Designing a minibinder for a Bacillota metallopeptidase family protein

The target is a metallopeptidase family protein from unclassified Bacillota, possibly a single domain of it.

Target sequence: MKIDEFSDYVVYVSEKEIPPILLRDLNMGIHVSPKRLEDNEEKDYYIMGEYIQDELGNQVVLYYGSFQYFLEDEPLNIWHKEIMDTIKHELIHHIEAMAGQEDLSFQEDIEVLNRKKSKQKKSRN

Starting binder: MLSKELKAMVADLKKFAKKHPEAFKEFIKFIFKDPDEDHLDFFKEIKEEFDLEELDDPDDVIEALDSLQ

Here is the predicted structure of the unmutated complex.
């Protein structure tokens, strides 16, 4: 699958296959990077997708170079399945992050009640 | 995914399901349509959290979740 075909399929999935409620607060959308991204800790493991939450907002990135490395000349139905499975995996992280933001409201109430306590709250990655 | 991390994730999703039941049902439908092995492990953990372990069909799980308002 060529990168232009890959990118077109990602747009198609985003517009036609994903329930819009699951894309709520994914303000930066789903993007395609040409990179092949190797995992820093596990040699010969490649990152297919990533959920990123930062000061600019929330996005999903798919790493085309990683897909090409694993899938090579596999038929399009195999590529489509892997793209969808990767998007699903990253959207699980998005939904968990949205659920955790509701817990932050509870955590903020605790911080208000215990204003003298700094550093007791730890972020999760 | 480690079992401890998976259980923590499902506990957060249980809170989400109580607050946003329709969004949670769309999420379950979407994630478990043609699932891979990792998604099946996640589905198993969701079923354990909601005491639905005996249900094999995602549609039956979704129907049971409808009763959990």
């Amino acid at each position: 699958m060529k990168i232009d075909e890959f990118s077109d399929y990602v747009v198609y999935v985003s517009e036609k296959e994903i329930p819009p409620i699951l894309l709520r607060d994914l303000n930066m959308g789903i993007h395609v990077s040409p990179k092949r991204l190797e995992d820093n800790e596990e040699k010969d493991y490649y990152i297919m997708g990533e959920y990123i939450q930062d000061e600019l907002g929330n996005q999903v990135v798919l790493y085309y170079g990683s897909f090409q490395y694993f899938l090579e000349d596999e038929p399009l139905n195999i590529w489509h399945k892997e793209i969808m499975d990767t998007i699903k995996h990253e959207l699980i992280h998005h939904i968990e992050a949205m659920a955790g933001q509701e817990d932050l409201s509870f955590q903020e109430d605790i911080e208000v009640l215990n204003r003298k306590k700094s550093k007791q709250k730890k972020s999760r990655n | 995914m480690l079992s401890k991390e998976l259980k923590a994730m499902v506990a957060d999703l249980k809170k989400f399901a109580k607050k946003h039941p329709e969004a949670f049902k769309e999420f379950i439908k979407f994630i478990f349509k043609d699932p891979d092995e990792d998604h099946l492990d996640f589905f198993k953990e969701i079923k354990e959290e909601f005491d639905l372990e005996e249900l094999d069909d995602p549609d039956d799980v979704i129907e049971a979740l409808d009763s959990l308002q």

All structures here are modelled, so every effect on binding is a prediction rather than a measurement.

Round 1. What does F30Y/D34K do? Binder Phe30 nestles among target Ile18, Pro19, Leu22, Met84, Lys88 and Leu91, while binder Asp34 forms a salt bridge with target Lys81. Result: Computed binding falls sharply, and no reliable complex emerges. A hydroxyl in a greasy pocket or a lysine facing a lysine could be responsible.

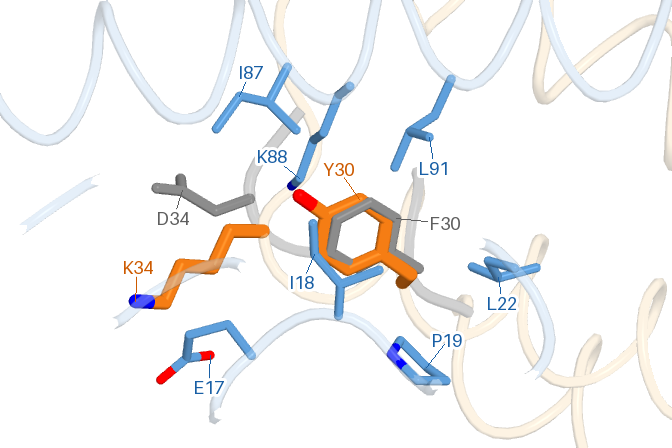
F30Y/D34K near target Ile18, Leu22 and Lys88, with old side chains gray, new ones orange and target residues blue. Only one of the repeated predictions is pictured each time, with dashes for its possible hydrogen bonds; a bond that most other predictions lack is treated as absent in the text.

Round 2. What about F30E, which swaps that same binder ring for an acid? Result: It is predicted to be very harmful, again without a dependable pose. Glutamate probably cannot replace the ring's nonpolar packing, and burying a charge is costly.

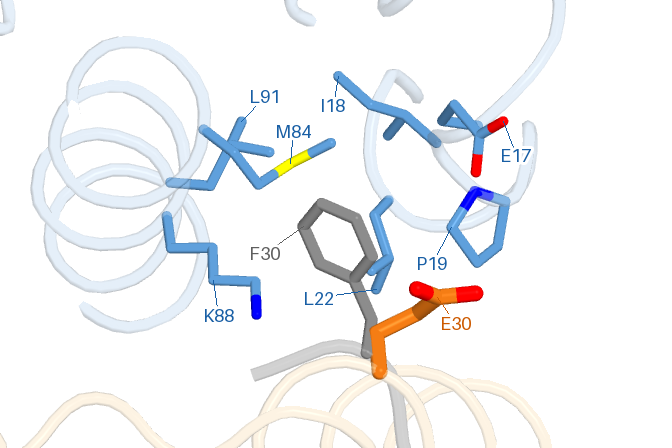
F30E overlaid on the earlier pose, near target Ile18, Leu22 and Met84.

Round 3. How does F27L/I31V fare? Binder Phe27 touches target Leu22, Ile92 and Ile95, and binder Ile31 touches target Lys88 and Ile92. Result: The pair ranks higher and is kept. Binder Leu27 retains target Leu22 and Ile95, while binder Val31 retains target Ile92. Smaller nonpolar side chains may let the helix settle more comfortably.

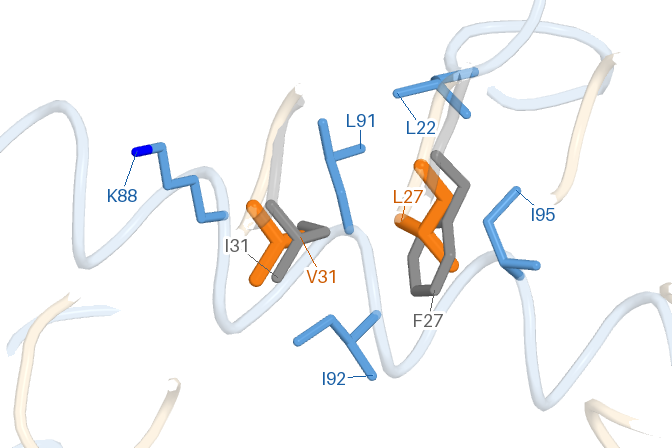
F27L/I31V beside target Leu22, Ile92 and Ile95.

Round 4. What follows from E26D/D36L? Binder Glu26 rests on target Pro19 and Ile21; binder Asp36 pairs with target Arg124 but lies near the like-charged Asp85. Result: Computed binding goes down. Position 26 keeps its partners and binder Leu36 touches target Asp85, but the salt bridges to target Arg124 and Lys81 disappear. Leucine may suit this polar patch poorly.

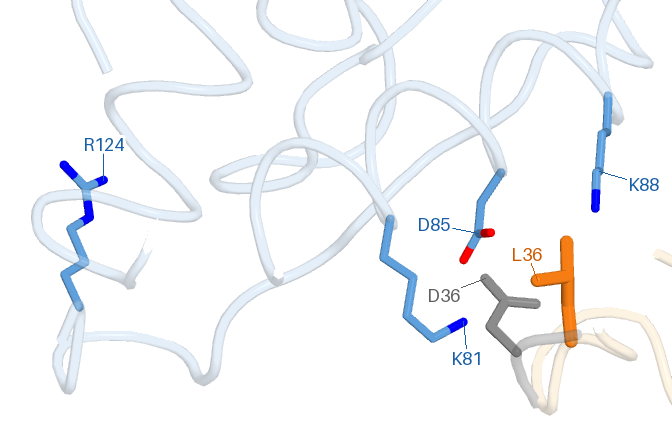
D36L near target Lys81, Asp85 and Arg124.

Round 5. Does D56K matter, in a binder loop with no lasting target contact? Result: It is predicted to be harmless but no help, and is not kept. The lysine finds no partner either, which probably explains the indifference.

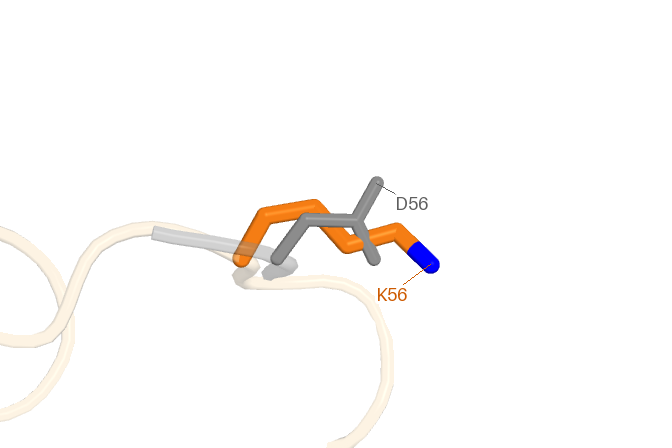
D56K, with no target residue close enough to draw.

Round 6. What happens with K15H/E22Y/F30K/D36K? In the binder, Lys15 is free, Glu22 grazes target Ile21, Phe30 fills its pocket and Asp36 pairs with target Arg124. Result: The variant ranks far lower, with no credible pose. A charge at position 30 is the likeliest cause, given round 2, though the other substitutions may contribute.

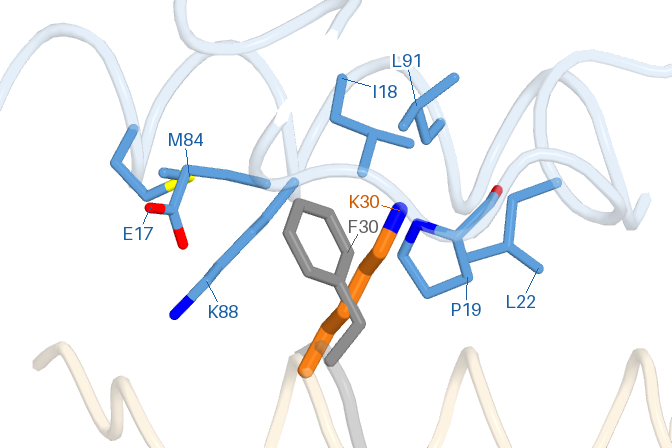
F30K overlaid on the earlier pose, near target Ile18, Leu22 and Lys88.

Round 7. What is the effect of L13K/K19L? Binder Leu13 lies against target Ile95 and Glu96, while binder Lys19 has no steady partner. Result: The design is predicted to bind much more weakly. Binder Lys13 bridges to target Glu96 but leaves Ile95, binder Met9 loses target Ile92, and binder Leu19 only brushes target Glu102. The salt bridge seems a poor trade for nonpolar packing.

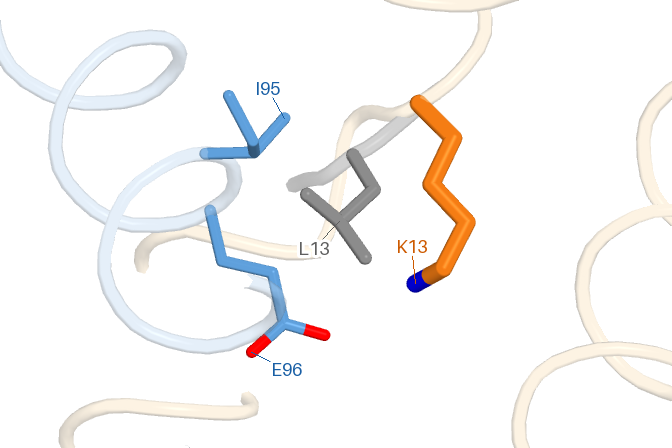
L13K beside target Ile95 and Glu96.

Round 8. Where does L27I/F30G lead? Binder Leu27 contacts target Leu22 and Ile95, next to the pocket holding binder Phe30. Result: Computed binding drops steeply, and the model cannot place the binder confidently. Glycine presumably empties the pocket and loosens the helix; the isoleucine cannot be judged separately.

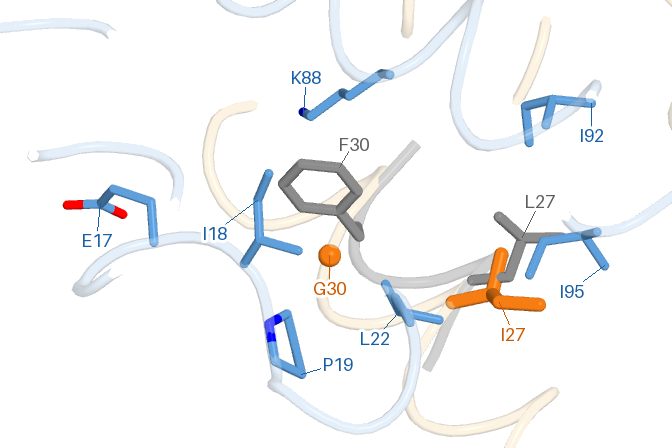
L27I/F30G near target Leu22, Ile92 and Ile95.

Round 9. How about F16L/E22S/F30W/K33R? Besides Phe30, this replaces binder Phe16, on target Ile95 and Ala99; binder Glu22, skimming target Ile21; and binder Lys33, whose backbone hydrogen-bonds to target Lys88. Result: The set is predicted to be very harmful. Binder Leu16 and Ser22 keep the old contacts. Binder Trp30 also reaches target Ile87 and the Glu17 backbone, and binder Arg33 swaps the Lys88 bond for a Glu17 salt bridge. These contacts do not explain the drop, though tryptophan may be too bulky.

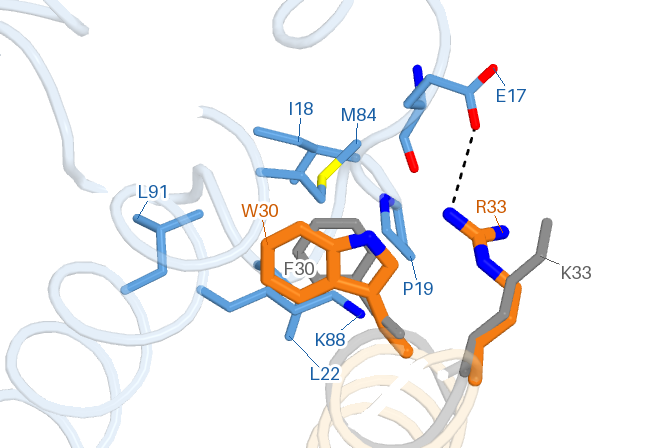
F30W/K33R near target Glu17, Leu22 and Lys88.

Round 10. What does E26Y/F42V change? Binder Glu26 sits on target Pro19 and Ile21, and binder Phe42 on target Ile92. Result: The pair ranks lower. Binder Tyr26 keeps the same neighbours, but binder Val42 leaves the target, probably being too short to reach Ile92.

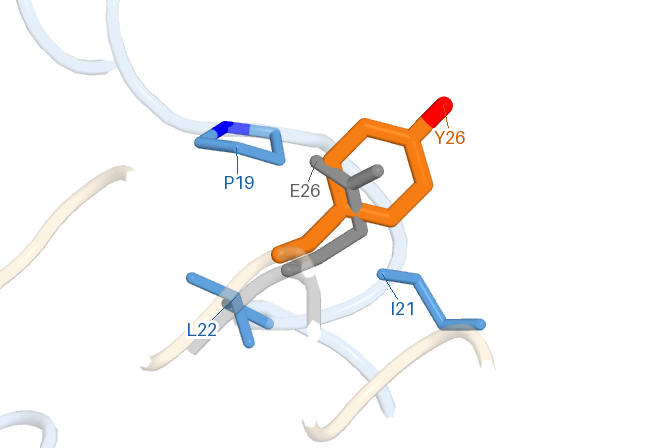
E26Y beside target Pro19, Ile21 and Leu22.

Round 11. What comes of D12T/D36S/D51G/D56K? Binder Asp12 lies near target Glu96, and binder Asp36 near target Asp85 and Arg124; the other two make no steady contact. Result: Computed binding goes up, and all four are carried forward. Binder Thr12 meets target Ala99, while binder Ser36 touches target Asp85 without the Arg124 bridge. Less repulsion between acids is a plausible reason, and D56K alone made little difference.

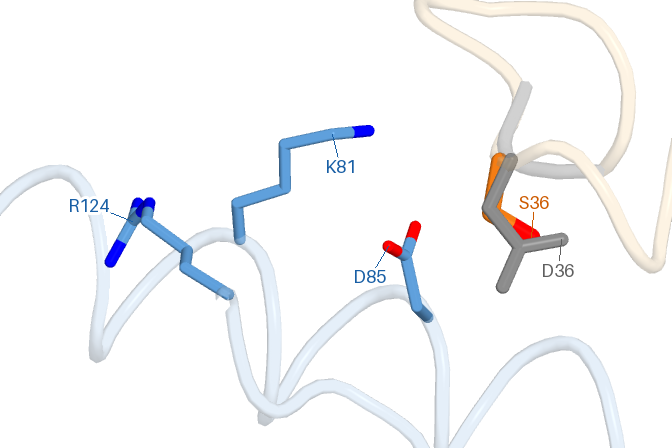
D36S near target Lys81, Asp85 and Arg124.

Round 12. How does L13F/K15V/F30Y/F42M compare? Binder Leu13 touches target Ile95 and Glu96, binder Lys15 grazes target Asp103, and binder Phe30 and Phe42 cover the pocket and target Ile92 respectively. Result: It ranks far below the best design so far. Binder Phe13 moves to target Ile92, and binder Tyr30 loses target Leu91. Binder Val15 rests on target Asp103, and binder Met42 keeps target Ile92. Disturbed packing at positions 13 and 30 may be to blame.

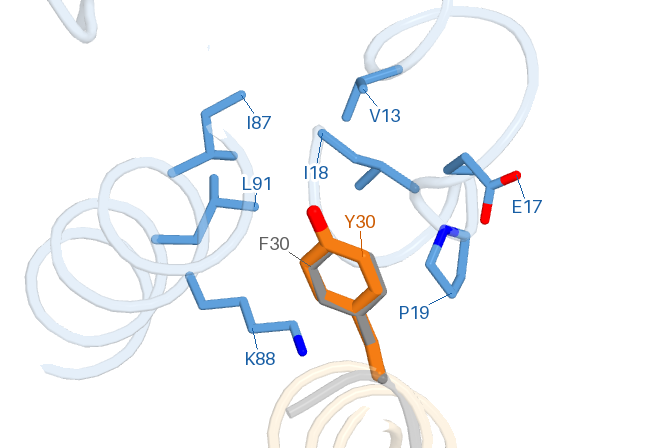
F30Y among target Ile18, Pro19, Lys88 and Leu91.

Round 13. What does V31G/D34G bring? Binder Val31 contacts target Ile92, and binder Asp34 bonds to target Lys81. Result: Predicted binding is much weaker. The pose shifts, both glycines merely skim target Lys88, and binder Leu13 leaves target Ile95. Lost packing and a floppier backbone are likely causes.

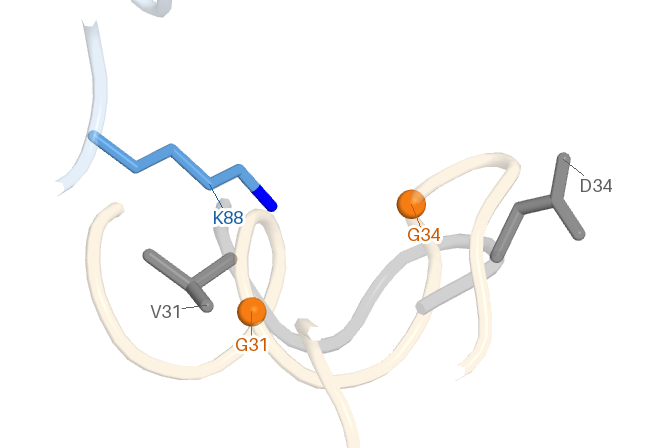
V31G/D34G near target Lys88, with the old binder overlaid on the new pose.

Round 14. And L2T/D38A? Binder Leu2 has no steady partner, while binder Asp38 forms a salt bridge with target Arg115. Result: The pair is predicted to be helpful and is adopted. Binder Ala38 lies against target Asp85, which now hydrogen-bonds with binder Ser36 and His39, although the links to target Arg115 and Lys81 go. Removing an acid may let the loop approach Asp85.

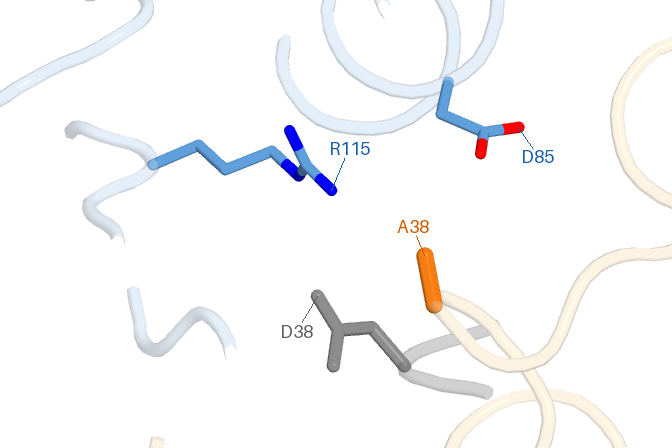
D38A near target Asp85 and Arg115.

Round 15. What results from A11K/A23V? Binder Ala11 makes no steady contact, and binder Ala23 touches target Ile21. Result: The design is predicted to bind more tightly, so both stay. Binder Lys11 remains free and a few contacts elsewhere lapse. Valine may cover target Ile21 more fully, or the added positive charge may suit this acidic target.

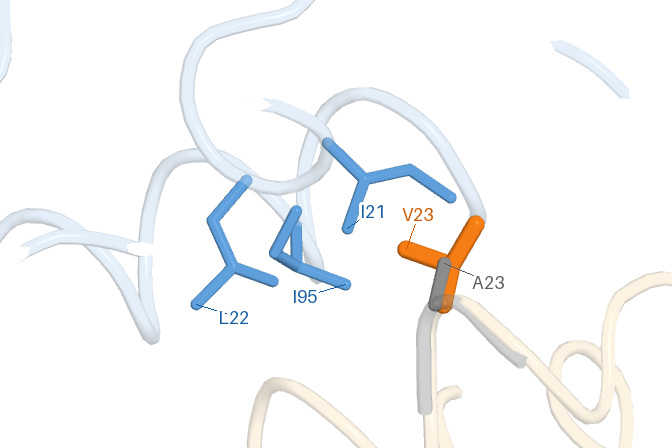
A23V beside target Ile21, Leu22 and Ile95.

Round 16. Does L40D make a difference, when binder Leu40 has no lasting target contact? Result: It ranks higher and is retained. Binder Asp40 has none either, but binder Glu37 now bridges to target Lys81 and binder His39 reaches target His89. The effect looks indirect, perhaps because aspartate suits the start of the third helix and repositions the preceding loop.

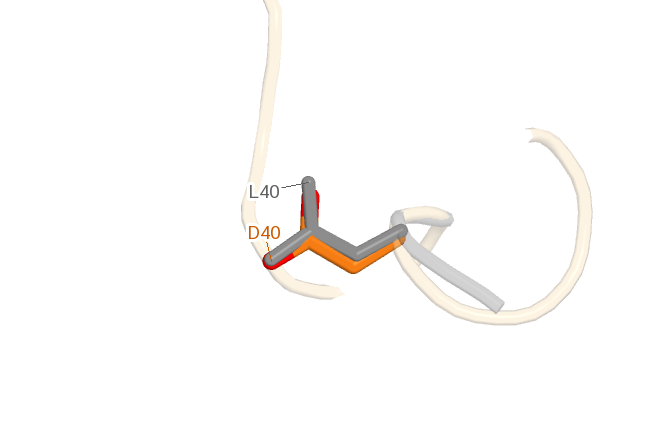
L40D, with no target residue close enough to draw.

Round 17. What about E26R/F42W? Binder Glu26 leans on target Ile21 and Leu22, and binder Phe42 on target Ile92. Result: Computed binding goes down sharply. Binder Arg26 only grazes the target. Binder Trp42 holds target Ile92, but binder Leu27 loses it and binder His39 loses target His89, suggesting that the larger ring crowds its neighbours.

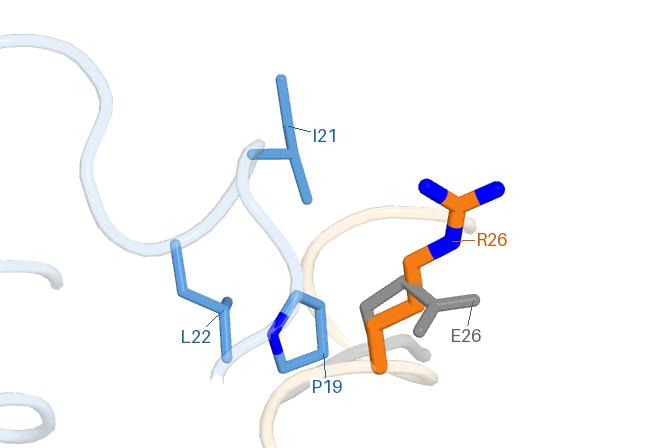
E26R near target Pro19, Ile21 and Leu22.

Round 18. How does A38D/H39Q fare? Binder Ala38 touches target Asp85; binder His39 hydrogen-bonds to that residue's backbone and lies against target Lys88 and His89. Result: The pair is predicted to be harmful. Both new residues make only glancing contact, and the bridge from binder Glu37 to target Lys81 breaks. Renewed acid repulsion and the missing histidine ring could each contribute.

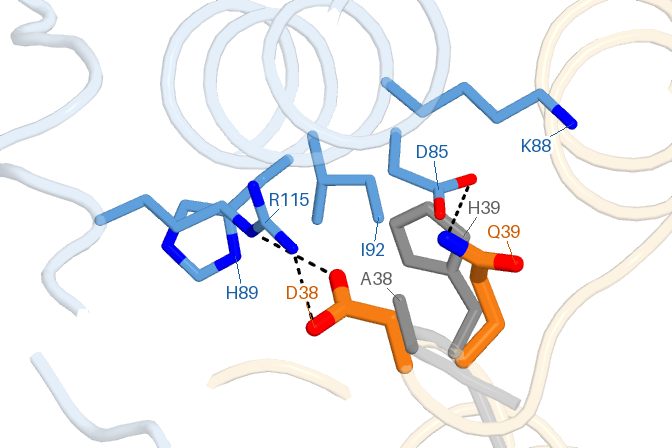
A38D/H39Q near target Asp85, Lys88 and His89.

The overall best is the round 16 design, which ranks far above the start and has a confidently predicted interface. It carries L2T/A11K/D12T/A23V/F27L/I31V/D36S/D38A/L40D/D51G/D56K.

Final binder: MTSKELKAMVKTLKKFAKKHPEVFKELIKFVFKDPSEAHDDFFKEIKEEFGLEELKDPDDVIEALDSLQ

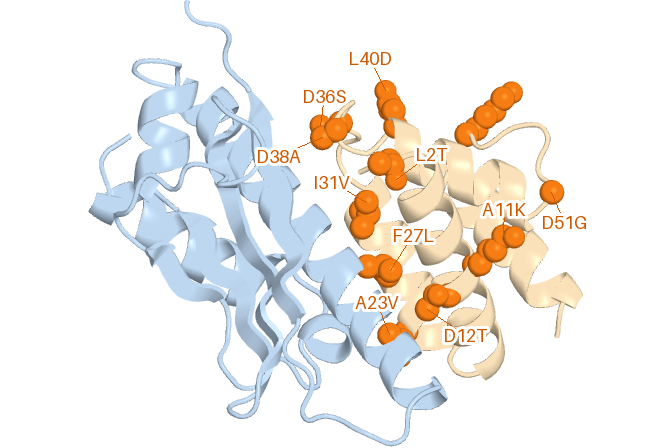
The final complex, with the target pale blue, the binder pale orange and side chains that differ from the start as orange spheres.

What does this target want from a binder? The predictions favor phenylalanine at binder position 30, in the pocket lined by target Ile18, Pro19, Leu22, Met84, Lys88 and Leu91. Every variant replacing it ranks far lower, although only glutamate is tested alone. They also favor nonpolar cover for target Ile21, Leu22, Ile92 and Ile95, supplied by binder Met9, Leu13, Phe16, Val23, Leu27, Val31 and Phe42, with binder Glu26 left at the edge.

Near target Asp85 and Glu96, the models prefer small neutral side chains at binder positions 12, 36 and 38, supported by binder His39 and, indirectly, Asp40. They disfavor acids facing target acids, charges replacing nonpolar anchors, glycine in the contacting helix, and much larger or smaller residues at position 42. Most of these preferences are inferred from combined substitutions, so they are less certain for any single position.